# Mutating an antibody Fv against a PqqD family protein

Our target was the HPr-rel-A system PqqD family protein from Sphingomonadales.

Target sequence: MIQKYRAAPKDDLIWHDLDSMTLIFHRPSGITHMLADPVPAIIEVMEDAPLSAAEIASRLTASFDVEAGADSENIVLARMEELLALGLVSRVSG

Starting Fv, numbered sequentially along each chain: VH: EVQLQESGPSLVKPSQTLSLTCSVTGDSSTNQVWNWIRKFPGNKLEYMGYIFAEGYTKYNPSLKSRISITRDTSKNQYYLQLNSVTTEDTATYYCARERFSVGMAYWGQGTTLTVSS VL: DVLMTQTPLSLPVSLGDQASISCRSSQSVKNSRGYQLLEWYLQKPGQSPKLLIYKDNNRASGVPDRFSGSGSGTDFTLKISRVEAEDLGVYYCFQTLLPPRTFGAGTKLELK

In silico complex, binder last:
Amino acid sequence: MIQKYRAAPKDDLIWHDLDSMTLIFHRPSGITHMLADPVPAIIEVMEDAPLSAAEIASRLTASFDVEAGADSENIVLARMEELLALGLVSRVSG
Amino acid sequence: EVQLQESGPSLVKPSQTLSLTCSVTGDSSTNQVWNWIRKFPGNKLEYMGYIFAEGYTKYNPSLKSRISITRDTSKNQYYLQLNSVTTEDTATYYCARERFSVGMAYWGQGTTLTVSS
Amino acid sequence: DVLMTQTPLSLPVSLGDQASISCRSSQSVKNSRGYQLLEWYLQKPGQSPKLLIYKDNNRASGVPDRFSGSGSGTDFTLKISRVEAEDLGVYYCFQTLLPPRTFGAGTKLELK
Repeated sequence: MIQKYRAAPKDDLIWHDLDSMTLIFHRPSGITHMLADPVPAIIEVMEDAPLSAAEIASRLTASFDVEAGADSENIVLARMEELLALGLVSRVSG
Repeated sequence: EVQLQESGPSLVKPSQTLSLTCSVTGDSSTNQVWNWIRKFPGNKLEYMGYIFAEGYTKYNPSLKSRISITRDTSKNQYYLQLNSVTTEDTATYYCARERFSVGMAYWGQGTTLTVSS
Repeated sequence: DVLMTQTPLSLPVSLGDQASISCRSSQSVKNSRGYQLLEWYLQKPGQSPKLLIYKDNNRASGVPDRFSGSGSGTDFTLKISRVEAEDLGVYYCFQTLLPPRTFGAGTKLELK
């Protein structure tokens, strides 16, 4: 079973662009996070459904005009660990 | 109903330091973006910089050696300091707060500063 | 710095006219998520600037639907379908993607 991830509920997040950074206010925690690329895009692509790291990386290549592969998936996985720690994403149990 | 009001001197001499205060009412949130903008004679607007949350600041590079934006969250006040002013700094100064998802939706009335001998 | 070039600098109109104001950026103001970080402000005489449009084509709260924004790449337009007396003043475009944030020089909408 491939590990999938889910973003925090859409209604729990308020988005604001600050230069090339994104601010996300997380209602349950009351914390505003300042996030650099590609982290906001990682969260946004999961808005409608849980995705695996490979699926996230594939959608990011469409947005950033880069090739999907091990390098892009590893970037997603590293950022996913940060997002899990912040409570902005969760693992989907299989 | 967030309300902002700028205060400070209306006249400053060249080489002095300008100090302005933005006083905020109707909002106790500390996780907002607070901006300073000025309008020169002739209607040119210049973005000066912002302060966010825990004191993260970003300044216009043209002002970086002279500008400081600080805050006192206990007083709900935000401060602009501009060192070594010249007559080119004569302008109306505004503070503005961003509304999340939107932009600078909340503005003070502005305070006019003249730099003159 | 991103240069924001507005045309015209002065736009004389009669009430009821359609008005169109152009803003060109020297670089793309589209962020990595596809949003164009381009705003329009109106400053009426004796007042502070007022946000009209954000992210290129979204009207701010309380802004009449006769105002519309559009654009692509580096070319942006603000349109007023029927100019009213309360619309007179100076219009500024503003980009927020690339520091320092920069305004256009302004377009003065005034009666003929």

Every structure and every verdict on binding here came from a computed prediction, not from measurement.

## Trial 1

We began in CDR-L1 with VL Ser32 to Arg and VL Arg33 to Glu, which together ranked lower than the starting Fv, our first parent sequence. VL Arg33 had rested against target Trp15, Pro40 and Ala41 and formed salt bridges with Asp17 and Glu44. The new VL Arg32 paired with target Asp37 and Glu44, but VL Glu33 put a negative charge beside that same Glu44, a plausible source of repulsion.

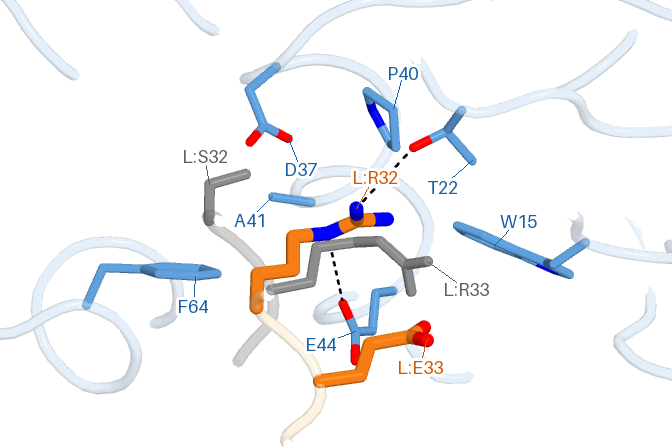
VL Ser32 to Arg and Arg33 to Glu, with old side chains gray, new ones orange, and target residues including Trp15, Asp37 and Glu44 blue. Only one of the repeated predictions is pictured each time, with dashes for its possible hydrogen bonds; only those that persist from model to model count as bonds in the text.

## Trial 2

Next came VH Phe52 to Ala with VL Asn31 to Lys, and this pair ranked far lower. VH Phe52 had covered target Leu23, Thr32 and Met34, while VL Asn31 had hydrogen-bonded to target Asp17. The variant could not be placed reliably on the target, and this trial could not separate the two mutations.

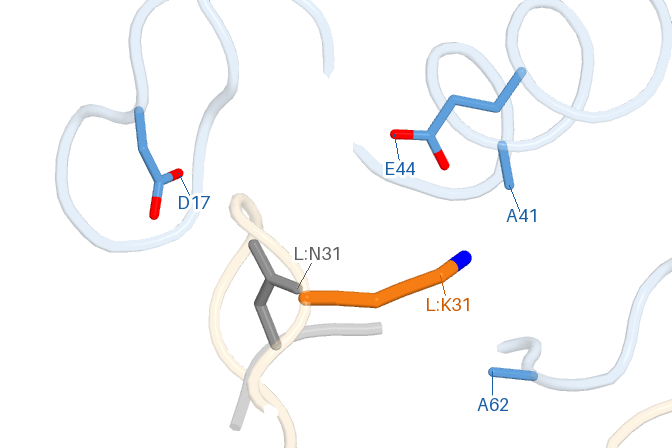
VL Asn31 to Lys, with target Asp17, Ala41, Glu44 and Ala62.

## Trial 3

VL Arg33 to His underperformed the parent sequence in silico. Histidine still touched target Glu44 and hydrogen-bonded to it, but the salt bridges went, as did the packing against target Trp15, Pro40 and Ala41. A shorter, mostly neutral side chain seemed only a partial substitute on this acidic surface.

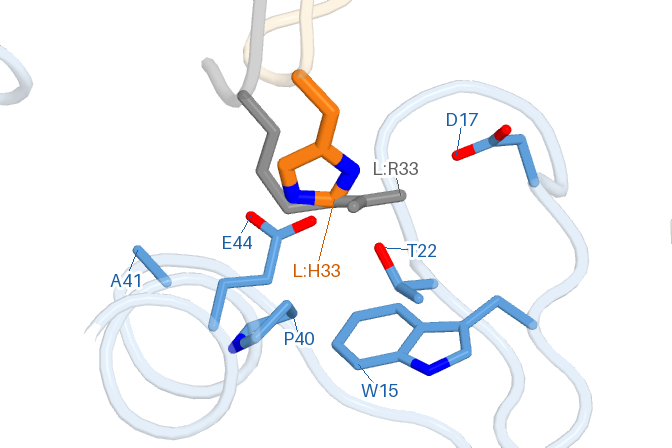
VL Arg33 to His, with target Trp15, Asp17 and Glu44.

## Trial 4

With VH Tyr50 to Lys, in CDR-H2, the design ranked far lower. The tyrosine had lain against target Leu18 and Asp19 and hydrogen-bonded to the latter. You might expect lysine to suit an aspartate, but no dependable complex emerged, perhaps because a flexible charged chain could not replace the ring.

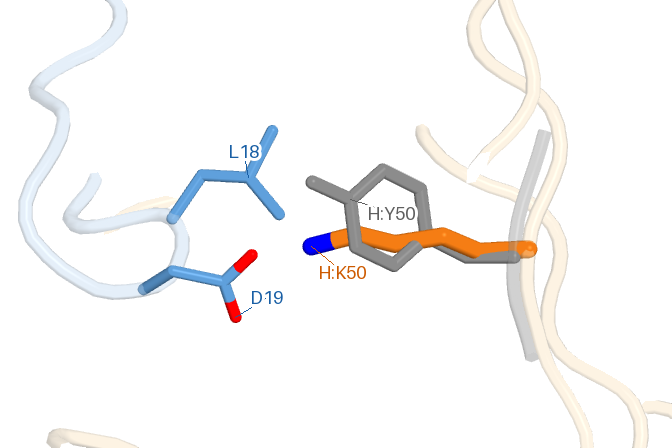
VH Tyr50 to Lys, laid onto the earlier design's pose, with target Leu18 and Asp19.

## Trial 5

Over in CDR-L3, VL Arg101 to Asn ranked lower. Arginine had formed a salt bridge with target Asp19, which asparagine hardly reached. VL Thr96 gained a backbone hydrogen bond to that aspartate, while VH Tyr50 stopped packing against it. The charge pair was apparently worth more than its replacement.

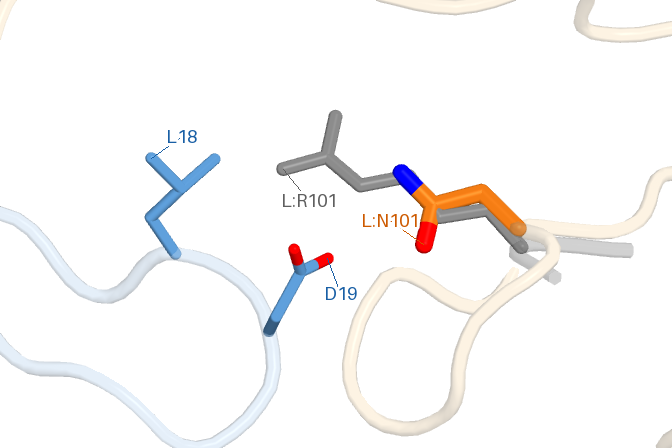
VL Arg101 to Asn, with target Leu18 and Asp19.

## Trial 6

VL Arg33 to Ser underperformed by a wide margin in silico. There was no trustworthy structure to inspect, but serine is short and uncharged, so it presumably could neither lie along target Trp15 nor pair with Asp17 and Glu44 as arginine had.

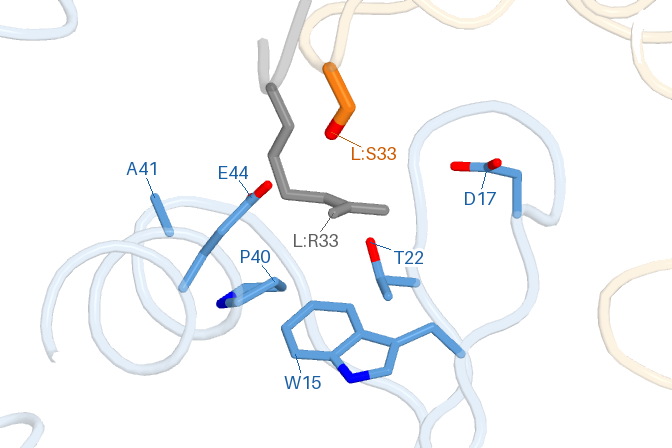
VL Arg33 to Ser, with target Trp15, Asp17, Pro40 and Glu44.

## Trial 7

Changing VH Phe52 to Glu left the design ranked below the parent sequence. Where the ring had spanned target Leu23, Thr32 and Met34, glutamate kept only Met34, and VH Tyr50 also lost its packing against target Asp19. A carboxylate was probably a poor match for this largely hydrophobic strand surface.

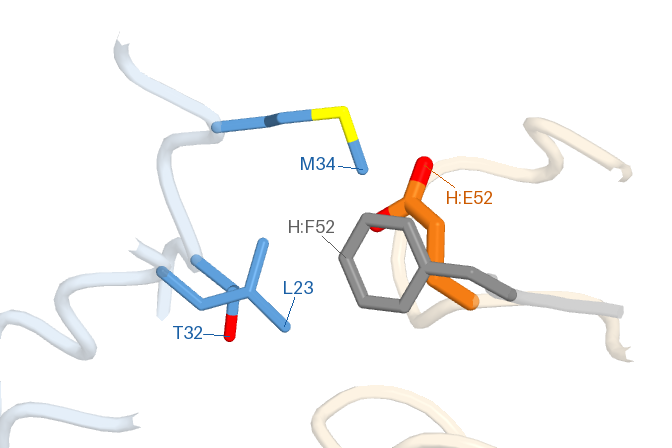
VH Phe52 to Glu, with target Leu23, Thr32 and Met34.

## Trial 8

Here VH Lys58 to Asn was combined with VH Glu98 to Leu, and the result ranked far lower. VH Lys58 had only grazed target Asp19, whereas VH Glu98 had pressed against target His16 and hydrogen-bonded to it. Leucine cannot make that bond, but with two mutations and no reliable complex, the cause stayed open.

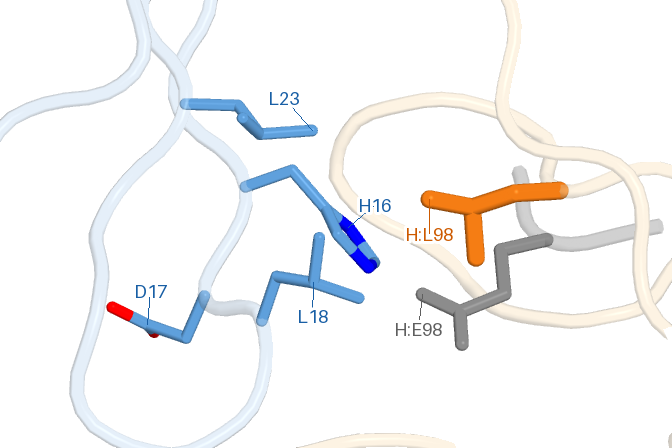
VH Glu98 to Leu, with target His16, Asp17, Leu18 and Leu23.

## Trial 9

VH Tyr50 to Pro plus VL Leu97 to Arg heavily underperformed in silico. Proline removed the ring and hydroxyl that had met target Leu18 and Asp19, and might have strained the backbone. Arginine brought bulk and charge where leucine had touched target Ser20. No convincing binding mode was predicted, and either mutation could have been responsible.

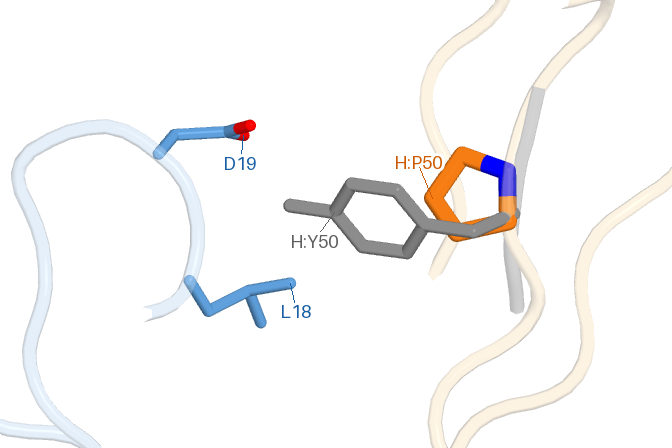
VH Tyr50 to Pro, laid onto the earlier design's pose, with target Leu18 and Asp19.

## Trial 10

In CDR-H1, VH Asn31 to His ranked about level with the parent sequence. Histidine kept asparagine's contact with target Thr32 and added a hydrogen bond to it. Notice that an extra bond did not guarantee a gain. The starting Fv remained the parent sequence.

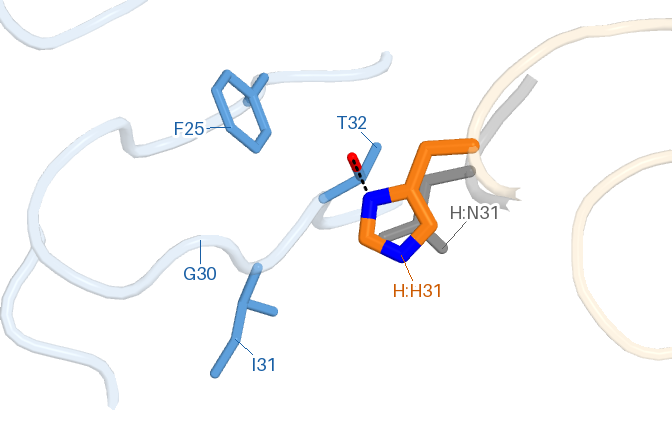
VH Asn31 to His, with target Phe25, Gly30, Ile31 and Thr32.

## Trial 11

Turning to CDR-H3, VH Phe100 to Gln ranked far lower. The phenyl ring had nestled among target Ile14, His16, Leu23, Phe25 and Thr32. The variant's placement was too uncertain to read, but a slim polar amide probably could not cover this broad, mostly nonpolar patch.

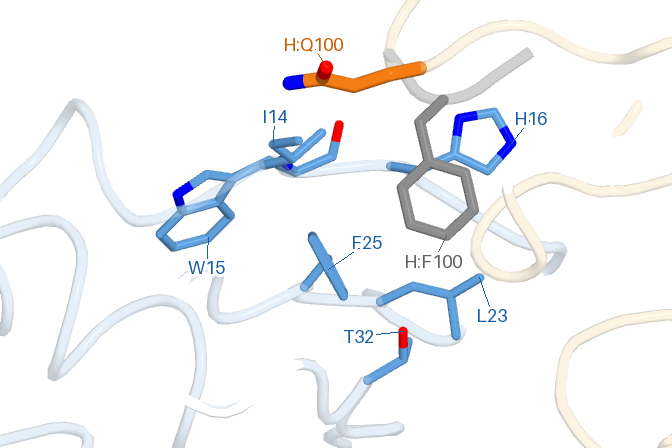
VH Phe100 to Gln, with target Ile14, His16, Leu23, Phe25 and Thr32.

## Trial 12

At the same position, VH Phe100 to Trp outperformed the parent sequence in silico. Tryptophan kept all of phenylalanine's partners and also reached target Trp15 and Ile24. There was a price: VH Phe52 lost contact with target Thr32, and VH Ser101 lost its backbone-to-backbone hydrogen bond with target Trp15. The larger ring's coverage seemed to outweigh this, and the variant became the parent sequence.

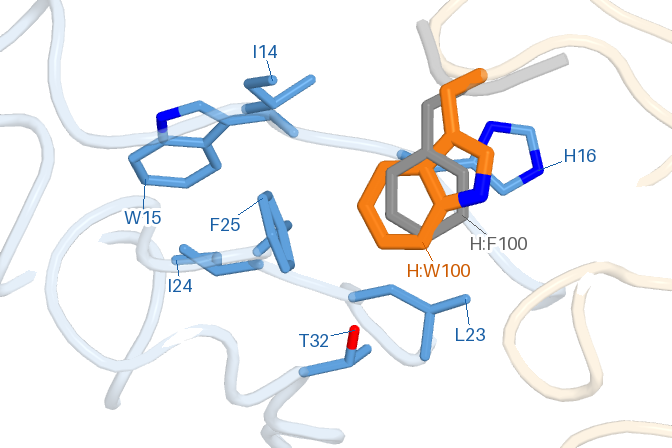
VH Phe100 to Trp, with target Ile14, Trp15, His16, Leu23 and Phe25.

## Trial 13

Against that updated parent sequence, VH Lys58 to Arg with VL Arg33 to Asn ranked far lower. VH Arg58 turned a glancing contact with target Asp19 into a salt bridge. VL Asn33, however, gave up the bridges to target Asp17 and Glu44 and merely brushed the surface around Trp15 and Pro40. VH Trp100 also lost touch with target Ile24.

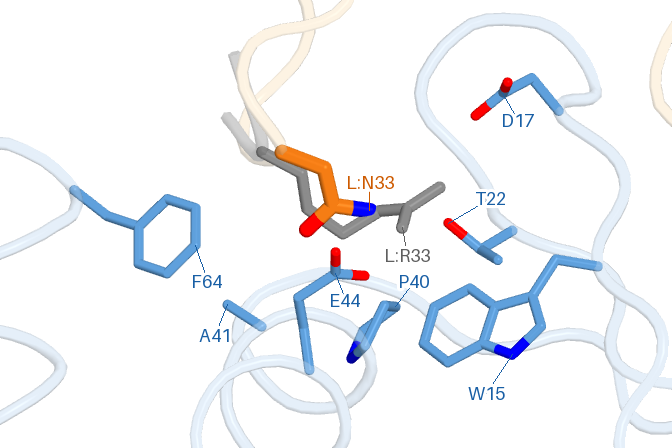
VL Arg33 to Asn, with target Trp15, Asp17, Pro40 and Glu44.

## Trial 14

VL Arg33 to Asn by itself also ranked far below the parent sequence. Again, arginine's packing and salt bridges gave way to faint contacts. This mutation was therefore enough for a large drop, probably through lost reach and charge, while the effect of VH Arg58 alone remained unknown.

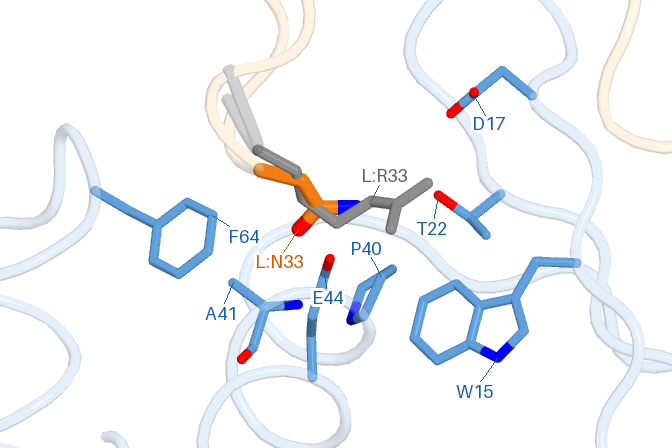
VL Arg33 to Asn, with target Trp15, Asp17, Glu44 and Phe64.

## Trial 15

VH Arg99 to Glu together with VL Asn31 to Lys ranked higher, and both were carried forward. Where VL Asn31 had hydrogen-bonded to target Asp17, lysine lay against it, formed a salt bridge, and hydrogen-bonded to the backbone of target Asp19, Ser20 and Met21. Target Asp17 also gained a hydrogen bond from VL Tyr35 and lost its bridge to VL Lys55.

VH position 99 only skimmed target His16, before and after. The contacts thus pointed toward the lysine, but no trial isolated it. Recall that it had also appeared in trial 2, where losing the VH Phe52 ring may have masked any benefit.

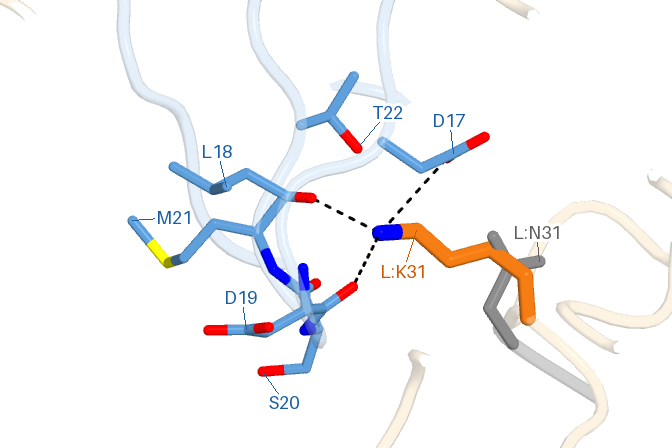
VL Asn31 to Lys, with target Asp17, Asp19, Ser20 and Met21.

## Trial 16

VH Tyr50 to Phe, which removed just a hydroxyl, underperformed the new parent sequence in silico. The ring still met target Leu18, but both the hydrogen bond and the packing with target Asp19 disappeared. Set beside the steeper fall with lysine, this suggested that ring and hydroxyl each contributed.

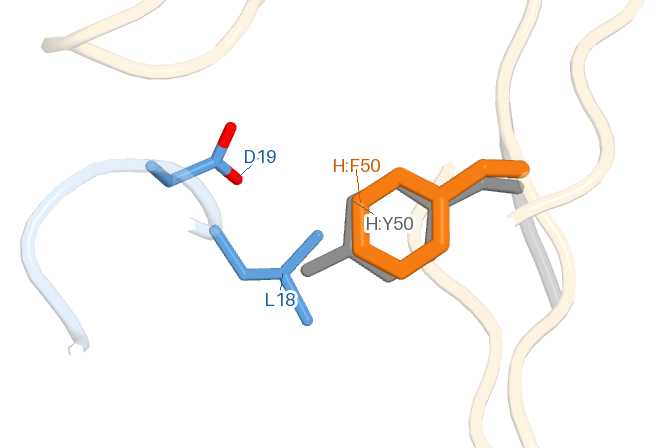
VH Tyr50 to Phe, with target Leu18 and Asp19.

## Trial 17

Back in CDR-L1, VL Val29 to Leu ranked lower. Neither side chain touched the target consistently, and the only change elsewhere was new packing of VH Phe52 against target Leu18. The contacts did not explain this result.

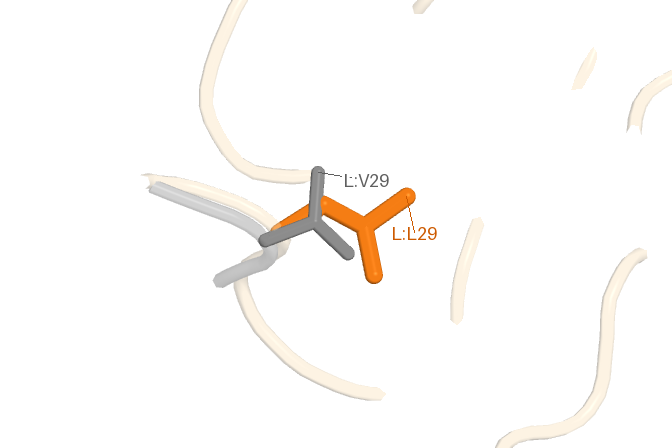
VL Val29 to Leu, with no target residue near enough to be drawn.

## What the predictions favored

The best design came from trial 15 and ranked far higher than the start. It carried VH Arg99 to Glu, VH Phe100 to Trp and VL Asn31 to Lys, and its interface was predicted with confidence.

Final Fv: VH: EVQLQESGPSLVKPSQTLSLTCSVTGDSSTNQVWNWIRKFPGNKLEYMGYIFAEGYTKYNPSLKSRISITRDTSKNQYYLQLNSVTTEDTATYYCAREEWSVGMAYWGQGTTLTVSS VL: DVLMTQTPLSLPVSLGDQASISCRSSQSVKKSRGYQLLEWYLQKPGQSPKLLIYKDNNRASGVPDRFSGSGSGTDFTLKISRVEAEDLGVYYCFQTLLPPRTFGAGTKLELK

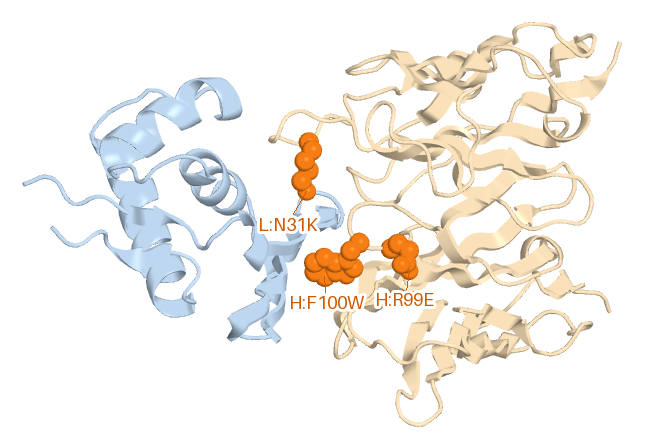
The whole final complex, with the target pale blue, the binder pale orange, and side chains that differ from the start as orange spheres.

So what did this target want? First, the predictions favored aromatic rings on its strands: tryptophan at VH 100 over target Ile14, His16, Leu23 and Phe25, with VH Phe52 and Tyr56 against target Met34. Alongside them, VH Glu98 supplied a hydrogen bond to target His16.

Second, they favored long, positive side chains at the target's acidic residues. In the final model, VL Lys31 paired with target Asp17, VL Arg33 with target Glu44, and VL Arg101 and VH Lys58 with target Asp19. Charge was not the answer everywhere, though: VH 50 did best as tyrosine, offering a ring to target Leu18 and a hydroxyl to Asp19.

Finally, the predictions argued against shorter, neutral replacements for VL Arg33 or Arg101, an acid beside target Glu44, and polar chains in place of the rings at VH 50, 52 and 100. Even VL Val29, with no steady target contact, was better kept than enlarged to leucine.